# A minibinder against a Bacteroidota HAD family hydrolase

The starting design was a 63-residue minibinder, with a small sheet and a long helix, that had no confident pose on its target, a HAD family hydrolase from Bacteroidota. All structures and binding effects here were computed, not observed.

Target sequence: MVISFDLDDLLIPGTKKFDTESQNLFQKITGVEKIRKGTIALFRELRERGHSIYIYTSSYRKQSSINFIFKSHGIPVDFAINRQIHNKELKERKNISSKLPSAFGIDLHIDDSDGVAIEGERFNFRIIIIKEDDCNWIKSILNKI

Starting binder: MSDEENIYEIEVPGGTFRFDFDKGTFVAKMKSKAAYDRAQRLFKEAQAEFAAVYRALREERAA

The predicted pose of the binder on its target:
Amino acid sequence: MVISFDLDDLLIPGTKKFDTESQNLFQKITGVEKIRKGTIALFRELRERGHSIYIYTSSYRKQSSINFIFKSHGIPVDFAINRQIHNKELKERKNISSKLPSAFGIDLHIDDSDGVAIEGERFNFRIIIIKEDDCNWIKSILNKI
Amino acid sequence: MSDEENIYEIEVPGGTFRFDFDKGTFVAKMKSKAAYDRAQRLFKEAQAEFAAVYRALREERAA
Repeated sequence: MVISFDLDDLLIPGTKKFDTESQNLFQKITGVEKIRKGTIALFRELRERGHSIYIYTSSYRKQSSINFIFKSHGIPVDFAINRQIHNKELKERKNISSKLPSAFGIDLHIDDSDGVAIEGERFNFRIIIIKEDDCNWIKSILNKI
Repeated sequence: MSDEENIYEIEVPGGTFRFDFDKGTFVAKMKSKAAYDRAQRLFKEAQAEFAAVYRALREERAA
């Protein structure tokens, strides 16, 4: 499958807080953002099962910056969709939904926002909602694929 | 063109560190010998940890 992940408040702490992966000196000196604890193990498991991993964010972070977050932790991602790419691909439809994973060949989207779950029902795309206090979020994902 | 997404450069006191996730290279360009001497510990430690990250990325690409 092609599985996509939100960034802010799912994998990267923002207004929502959760435990993060420890950072080594290399990661600290680059100033790279911290990622949710368990992300390294999850991405390795998904890739070992033959899945593709996308990032789909509403932010305008450059693709190179998004890729660096994960490369710096030793886990590559296959494609990063930022707001600029979303707008470019959807054109006149860019505002019908905050995210439209089906437009990018995504089979499953992981997000923290209940609003995106409502969009999943409206536009018929598969989504799993993960909350910041879910201590078993990796198992929740792995049990549903 | 595509290789540029794997080459990064960061500023450190006295110079820059440049690293390449495709080639696994991590090098320092310092403005003076004194800057090299002050940065030696930081460079050595960061280089060793980058090497571990590079190995992890290679293992993921091979899988």

Each round changed the incumbent, meaning the best design so far. Changes always refer to binder residues.

## The helix and the loop beside the sheet

Round 1 evaluated A46W/V53Y, and this binder was predicted to bind more weakly than the start. Both changes put large aromatics in place of small helix residues. With no reliable pose before or after, there were no contacts to explain the result.

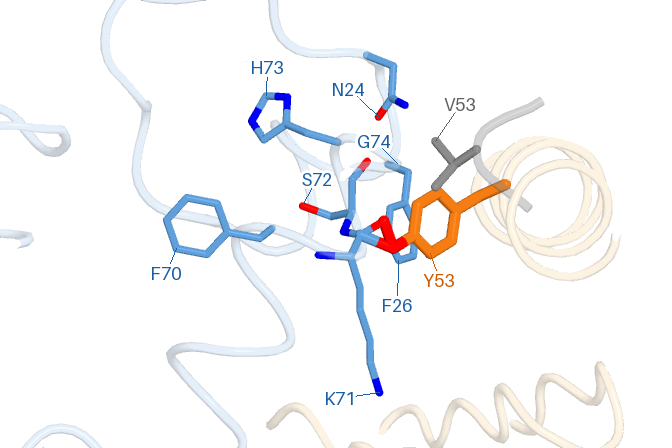
V53Y near target Asn24, Phe26 and Ser72, with the old side chain in gray, the new one in orange and target residues in blue. These views use one predicted model apiece and draw its polar contacts as dashes; the text follows the consensus of the predictions, so the two can differ.

The thing to know about E60N, in round 2, is that it strengthened the predicted interaction. The binder now settled into a pose, with Asn60, near the helix end, hydrogen bonding to the backbone of target Gly74 and resting against Pro76. A neutral side chain may have suited that spot better than glutamate. This became the incumbent.

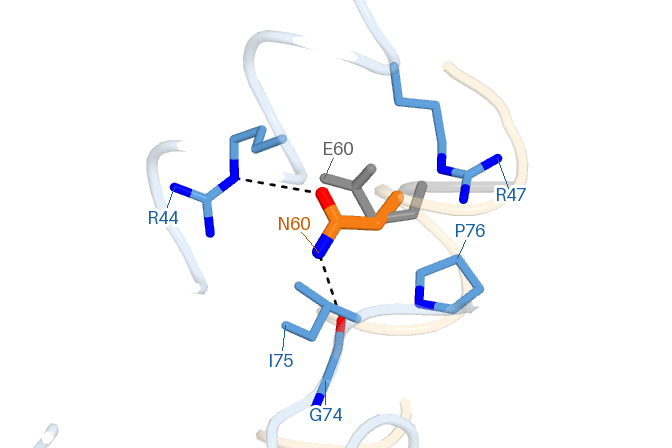
E60N beside target Arg44, Arg47, Gly74 and Pro76.

Incorporating F21Y in round 3 sharply reduced predicted affinity. Binder Phe21, in a loop, had nestled against target Phe26, Phe68, Lys71 and Ser72, and with tyrosine the pose became uncertain. The added hydroxyl probably lacked room or a partner in that largely nonpolar site.

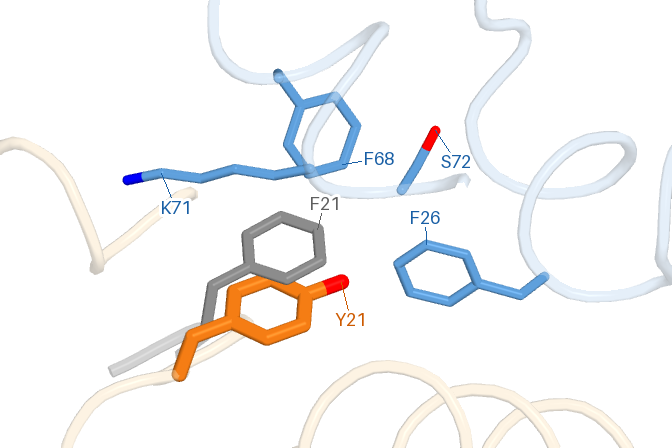
F21Y among target Phe26, Phe68, Lys71 and Ser72.

## Along the helix face

Round 4 evaluated E49D/L57Y, which was predicted to bind more strongly than the incumbent and replaced it. The shorter Asp49 stayed against target Asn24 and Phe26 but traded a hydrogen bond to Asn24 for one to the Leu25 backbone. Tyr57 kept leucine's packing on target Lys71, Gly74, Ile75 and Pro76, along with its backbone bond to Gly74. The sheet's contacts shifted too, with binder Tyr8 now bonding to target Lys71. Neither change could be credited alone.

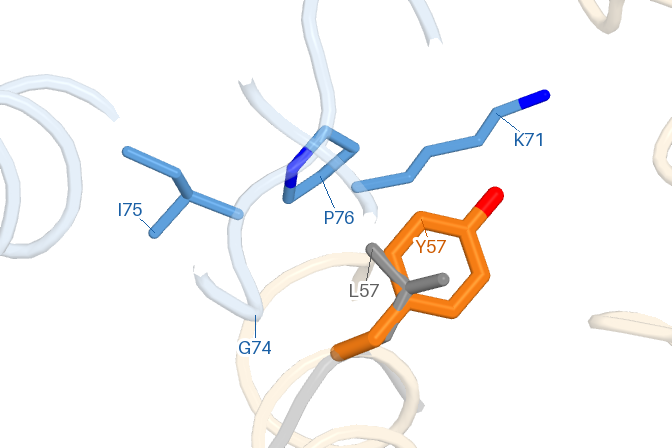
L57Y against target Lys71, Gly74, Ile75 and Pro76.

In round 5, D49L greatly weakened the modelled interaction, leaving no dependable pose. Leucine is close to aspartate in shape but cannot accept a hydrogen bond from the backbone of target Leu25, which suggested that this polar contact helped position the helix.

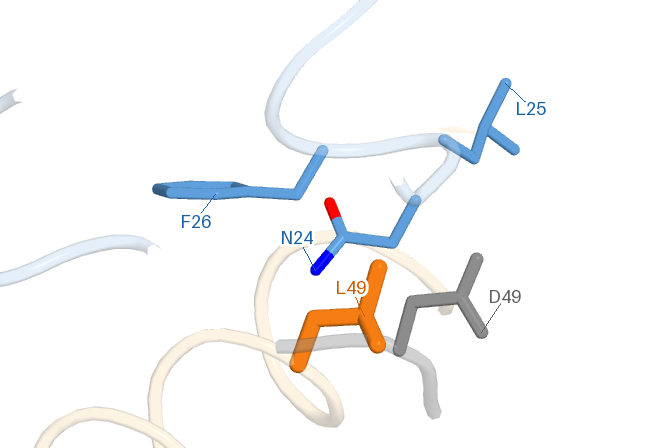
D49L beside target Asn24, Leu25 and Phe26.

Incorporating A56L in round 6 left predicted affinity about the same. Binder Ala56 had only grazed target Gly74, whereas leucine packed against it. The extra contact apparently added little, and alanine stayed.

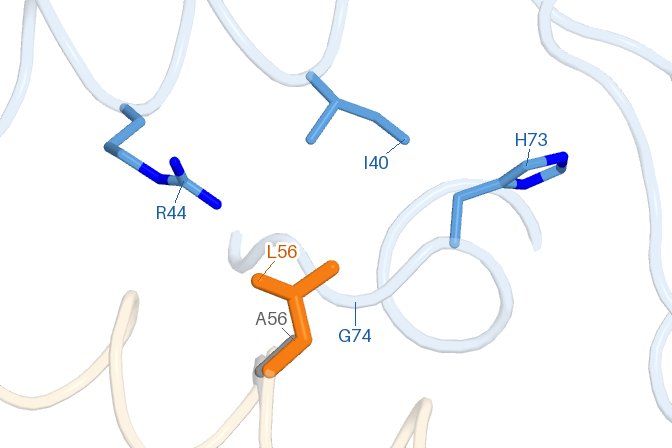
A56L near target Arg44, His73 and Gly74.

## The sheet and the edges of the interface

Round 7 evaluated F19M/F26V, and this binder was expected to bind more weakly than the incumbent. On the second strand, binder Phe19 had touched target Phe26 and Thr30; methionine kept Phe26 but exchanged Thr30 for Phe68. On the third strand, the binder's own Phe26 had met target Ile29, while valine made no lasting contact. Lost aromatic surface was a plausible cause, though the two changes were not separated.

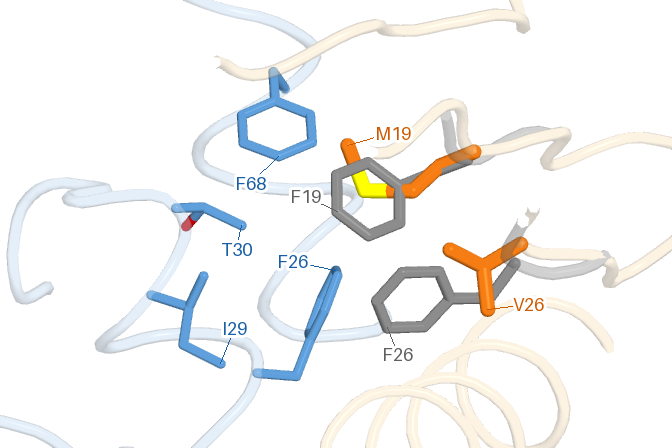
F19M/F26V facing target Phe26, Ile29, Thr30 and Phe68.

N60Q, in round 8, left the predicted interaction essentially alone and was not kept. In the incumbent, Asn60 hydrogen bonded to target Arg44 and the Gly74 backbone. Glutamine gave those up, leaned on Arg44 and Pro76, and retained a backbone bond to Arg47. Asparagine's side-chain bonds therefore looked dispensable.

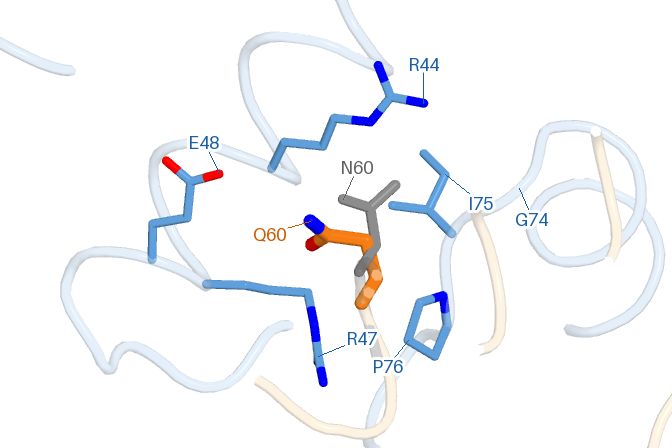
N60Q near target Arg44, Arg47, Gly74 and Pro76.

Incorporating S2V in round 9 made no real difference to predicted affinity. Ser2, at the binder's N-terminus, had no consistent partner, while valine reached target Phe79. A contact from a probably mobile tail seemed to be worth little, and serine stayed.

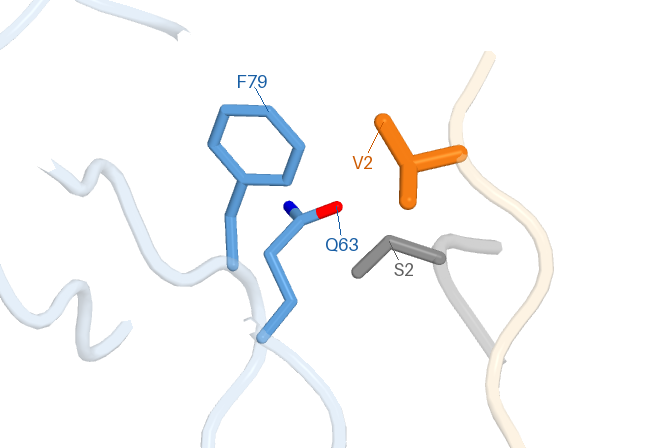
S2V near target Gln63 and Phe79, with the old binder laid onto the new pose.

Round 10 evaluated F17L/F21L, which was predicted to bind far more weakly than the incumbent. Binder Phe17, on the second strand, had covered target Ile29, and Phe21 had lain against target Phe68 and Lys71. The double variant had no trustworthy pose. Leucine preserves hydrophobicity, so ring size or flatness may have mattered at one or both sites.

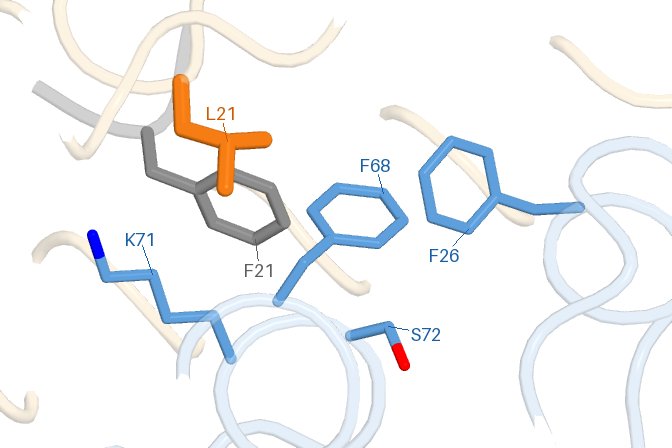
F21L beside target Phe26, Phe68, Lys71 and Ser72.

The thing to know about L42V, in round 11, is that it strengthened the modelled interaction, making a new incumbent. Leu42, on the helix, had pressed on target Leu25 and Ile29, while valine merely brushed Leu25. Elsewhere, binder Ile10 gained contact with target Ile29, binder Phe26 moved from Ile29 to target Phe26, and Asp49 added a bond to that residue's backbone. Trimming the side chain may have let its neighbours seat better.

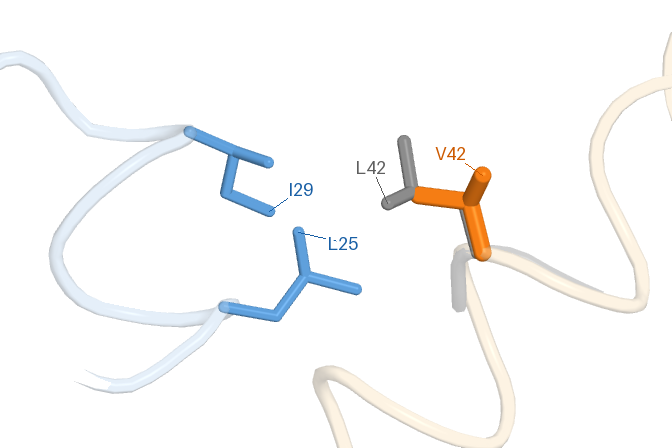
L42V next to target Leu25 and Ile29.

## The central patch and its flanks

Incorporating V53T in round 12 cut predicted affinity steeply. Threonine kept valine's packing on target Phe26 and Ser72 and even added a hydrogen bond to Asn24. However, binder Phe26 lost its contact with target Phe26, and Asp49 lost its bond to that residue's backbone. Since the two side chains are nearly the same size, the likely cost was burying a hydroxyl where a methyl had been.

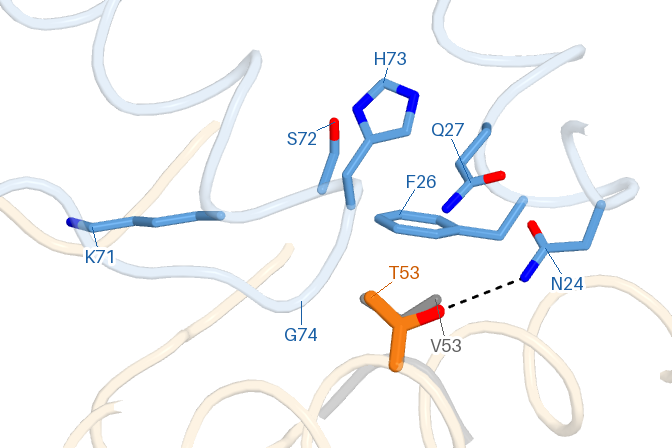
V53T among target Asn24, Phe26 and Ser72.

Round 13 evaluated F21N, and this binder was predicted to bind much more weakly than the incumbent, with no settled pose. Small, polar asparagine presumably could not replace the ring against target Phe68 and the hydrocarbon stem of Lys71. Together with F21Y, this pointed to a site wanting a plain nonpolar ring.

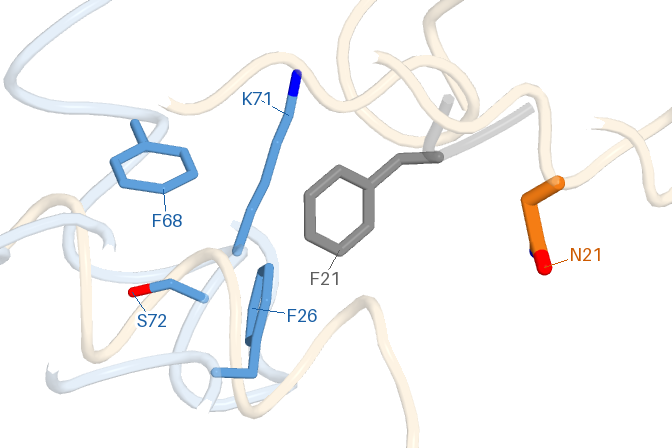
F21N near target Phe68 and Lys71, with the variant laid onto the earlier design's pose.

In round 14, Y57K severely weakened the predicted interaction and left the placement unresolved. Binder Tyr57 had spanned target Lys71, Gly74, Ile75 and Pro76. Leucine had made the same contacts earlier, so the site seemed to need hydrophobic bulk, and lysine would also have brought positive charge close to Lys71.

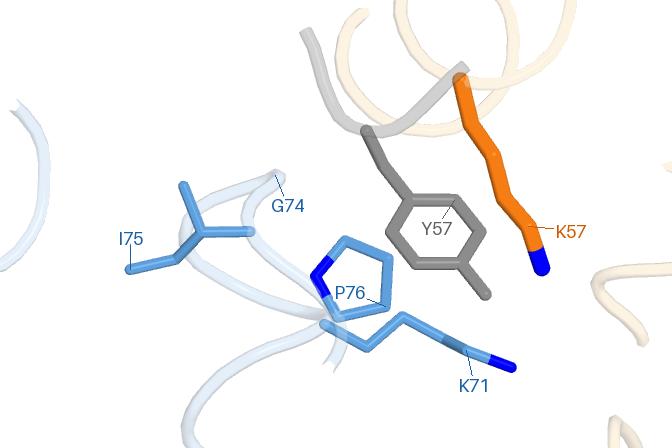
Y57K beside target Lys71, Gly74, Ile75 and Pro76.

Incorporating D49F/F50M in round 15 greatly reduced expected affinity, and no clear pose emerged. The pair removed both Asp49's bonds to the backbone of target Leu25 and Phe26 and the ring that binder Phe50 had set against target Phe26. D49L made position 49 a suspect, but methionine's share was unknown.

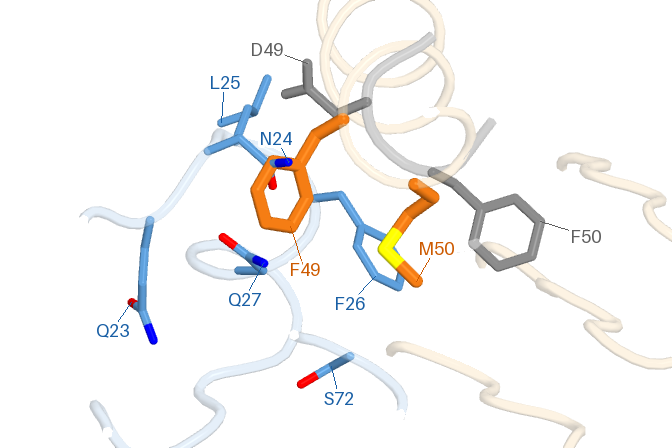
D49F/F50M near target Asn24, Leu25 and Phe26, with the variant laid onto the earlier design's pose.

Round 16 evaluated F26I/D49Y, which was predicted to bind far more weakly than the incumbent. Tyr49 lay against target Asn24, Leu25 and Phe26 without aspartate's backbone bonds, and binder Ile26 lost touch with the target. Binder Ile10 and Tyr57 also lost contacts. Packing at position 49 seemed a poor substitute for hydrogen bonding, although F26I may have contributed.

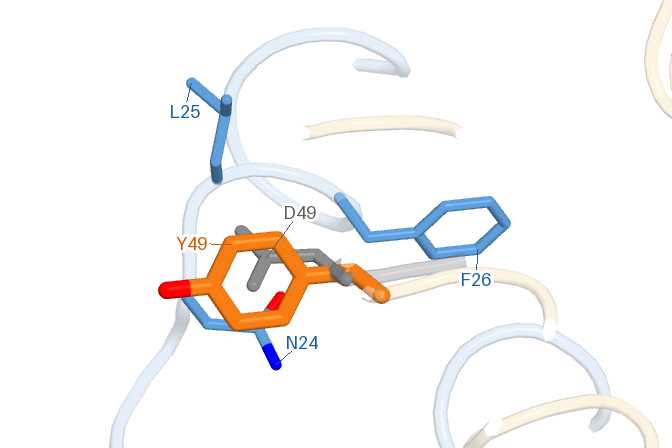
D49Y against target Asn24, Leu25 and Phe26.

The thing to know about Y8K/F21L, in round 17, is that it badly weakened the modelled interaction, leaving the pose in doubt. Binder Tyr8, on the first strand, and Phe21 had both packed on target Phe68 and Lys71, with Tyr8 also hydrogen bonding to Lys71. Losing both rings and adding a like charge near that lysine could each have hurt.

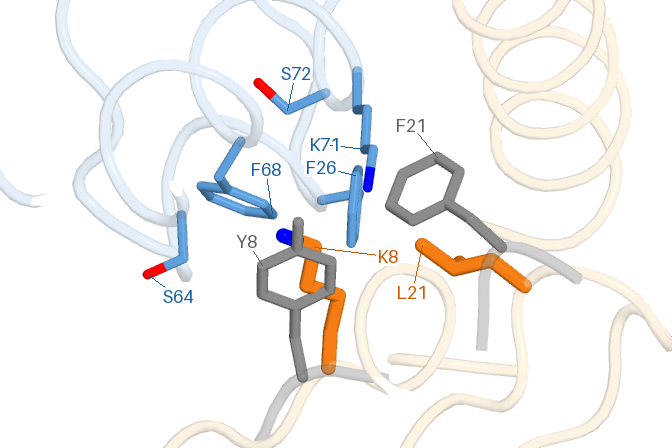
Y8K/F21L near target Phe68 and Lys71, with the variant laid onto the earlier design's pose.

## The second strand and the helix end

Incorporating F19Y/R61T in round 18 lowered predicted affinity by a large margin. Binder Phe19 had bridged target Phe26, Thr30 and Phe68, but tyrosine held only Phe26, and nearby contacts rearranged. Thr61 touched target Pro76 just as arginine had. The contacts pointed toward the added hydroxyl at position 19, without isolating it.

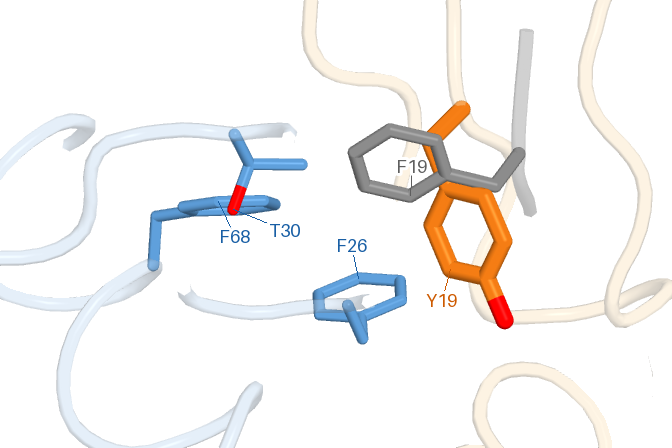
F19Y facing target Phe26, Thr30 and Phe68.

Round 19 evaluated N60A/R61L, and this binder was predicted to bind more strongly than the incumbent, so it took over. Ala60 gave up asparagine's bonds to target Arg44 and Gly74, but still touched Pro76 and bonded to Arg47 through its backbone. Leu61 kept arginine's contact with Pro76. Alanine's preference for helices could have helped, as could removing a positive charge near the target's arginines; the contacts did not settle which.

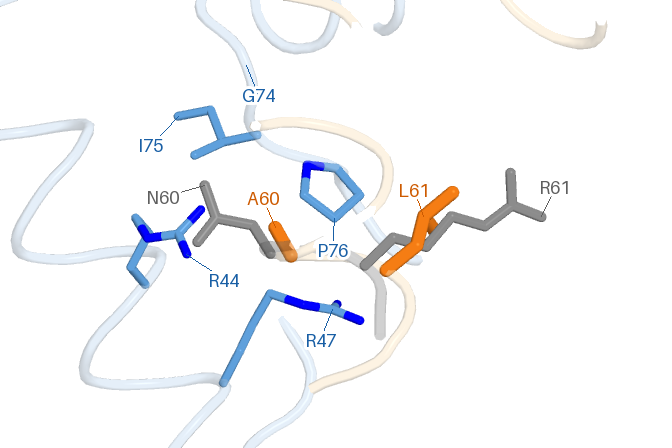
N60A/R61L near target Arg44, Arg47 and Pro76.

## What this target wants from a binder

The best design overall came from round 19 and carried L42V/E49D/L57Y/E60A/R61L relative to the start. It had a confidently modelled interface and was predicted to bind far more strongly than the starting design.

Final binder: MSDEENIYEIEVPGGTFRFDFDKGTFVAKMKSKAAYDRAQRVFKEAQADFAAVYRAYREALAA

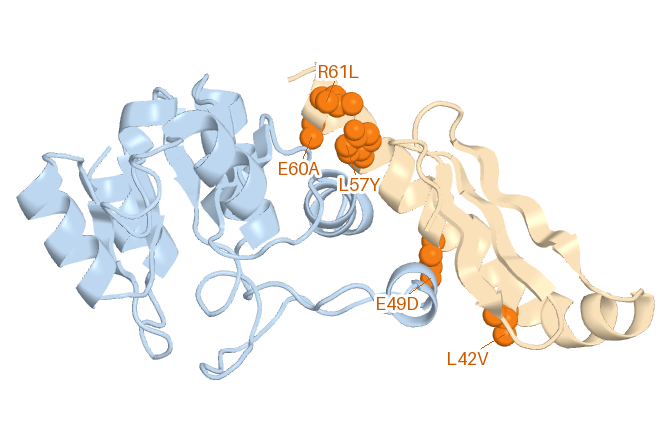
The whole final complex, with the target in pale blue, the binder in pale orange and side chains that differ from the start as orange spheres.

The predictions favored a broad nonpolar cover over target Phe26, Ile29, Thr30 and Phe68. Binder Tyr8, Ile10, Phe17, Phe19, Phe21, Phe26, Phe50 and Val53 supplied it. The clearest evidence was for phenylalanine at 21 and a small nonpolar residue at 53; the other rings were changed only in pairs, and Ile10 was never varied.

On either side, the models preferred aspartate at binder position 49, bonding to the backbone of target Leu25 and Phe26, and a bulky, largely hydrophobic residue at 57, lying across target Lys71 and Gly74 through Pro76. They also favored valine over leucine at 42, a neutral residue at 60, and alanine there when paired with leucine at 61. Extra contacts from binder positions 2 and 56 brought no evident benefit.

The predictions argued against adding hydroxyls or other polar groups to the nonpolar patch, swapping its rings for aliphatic side chains, placing lysine near target Lys71, and trading Asp49's hydrogen bonds for hydrophobic bulk.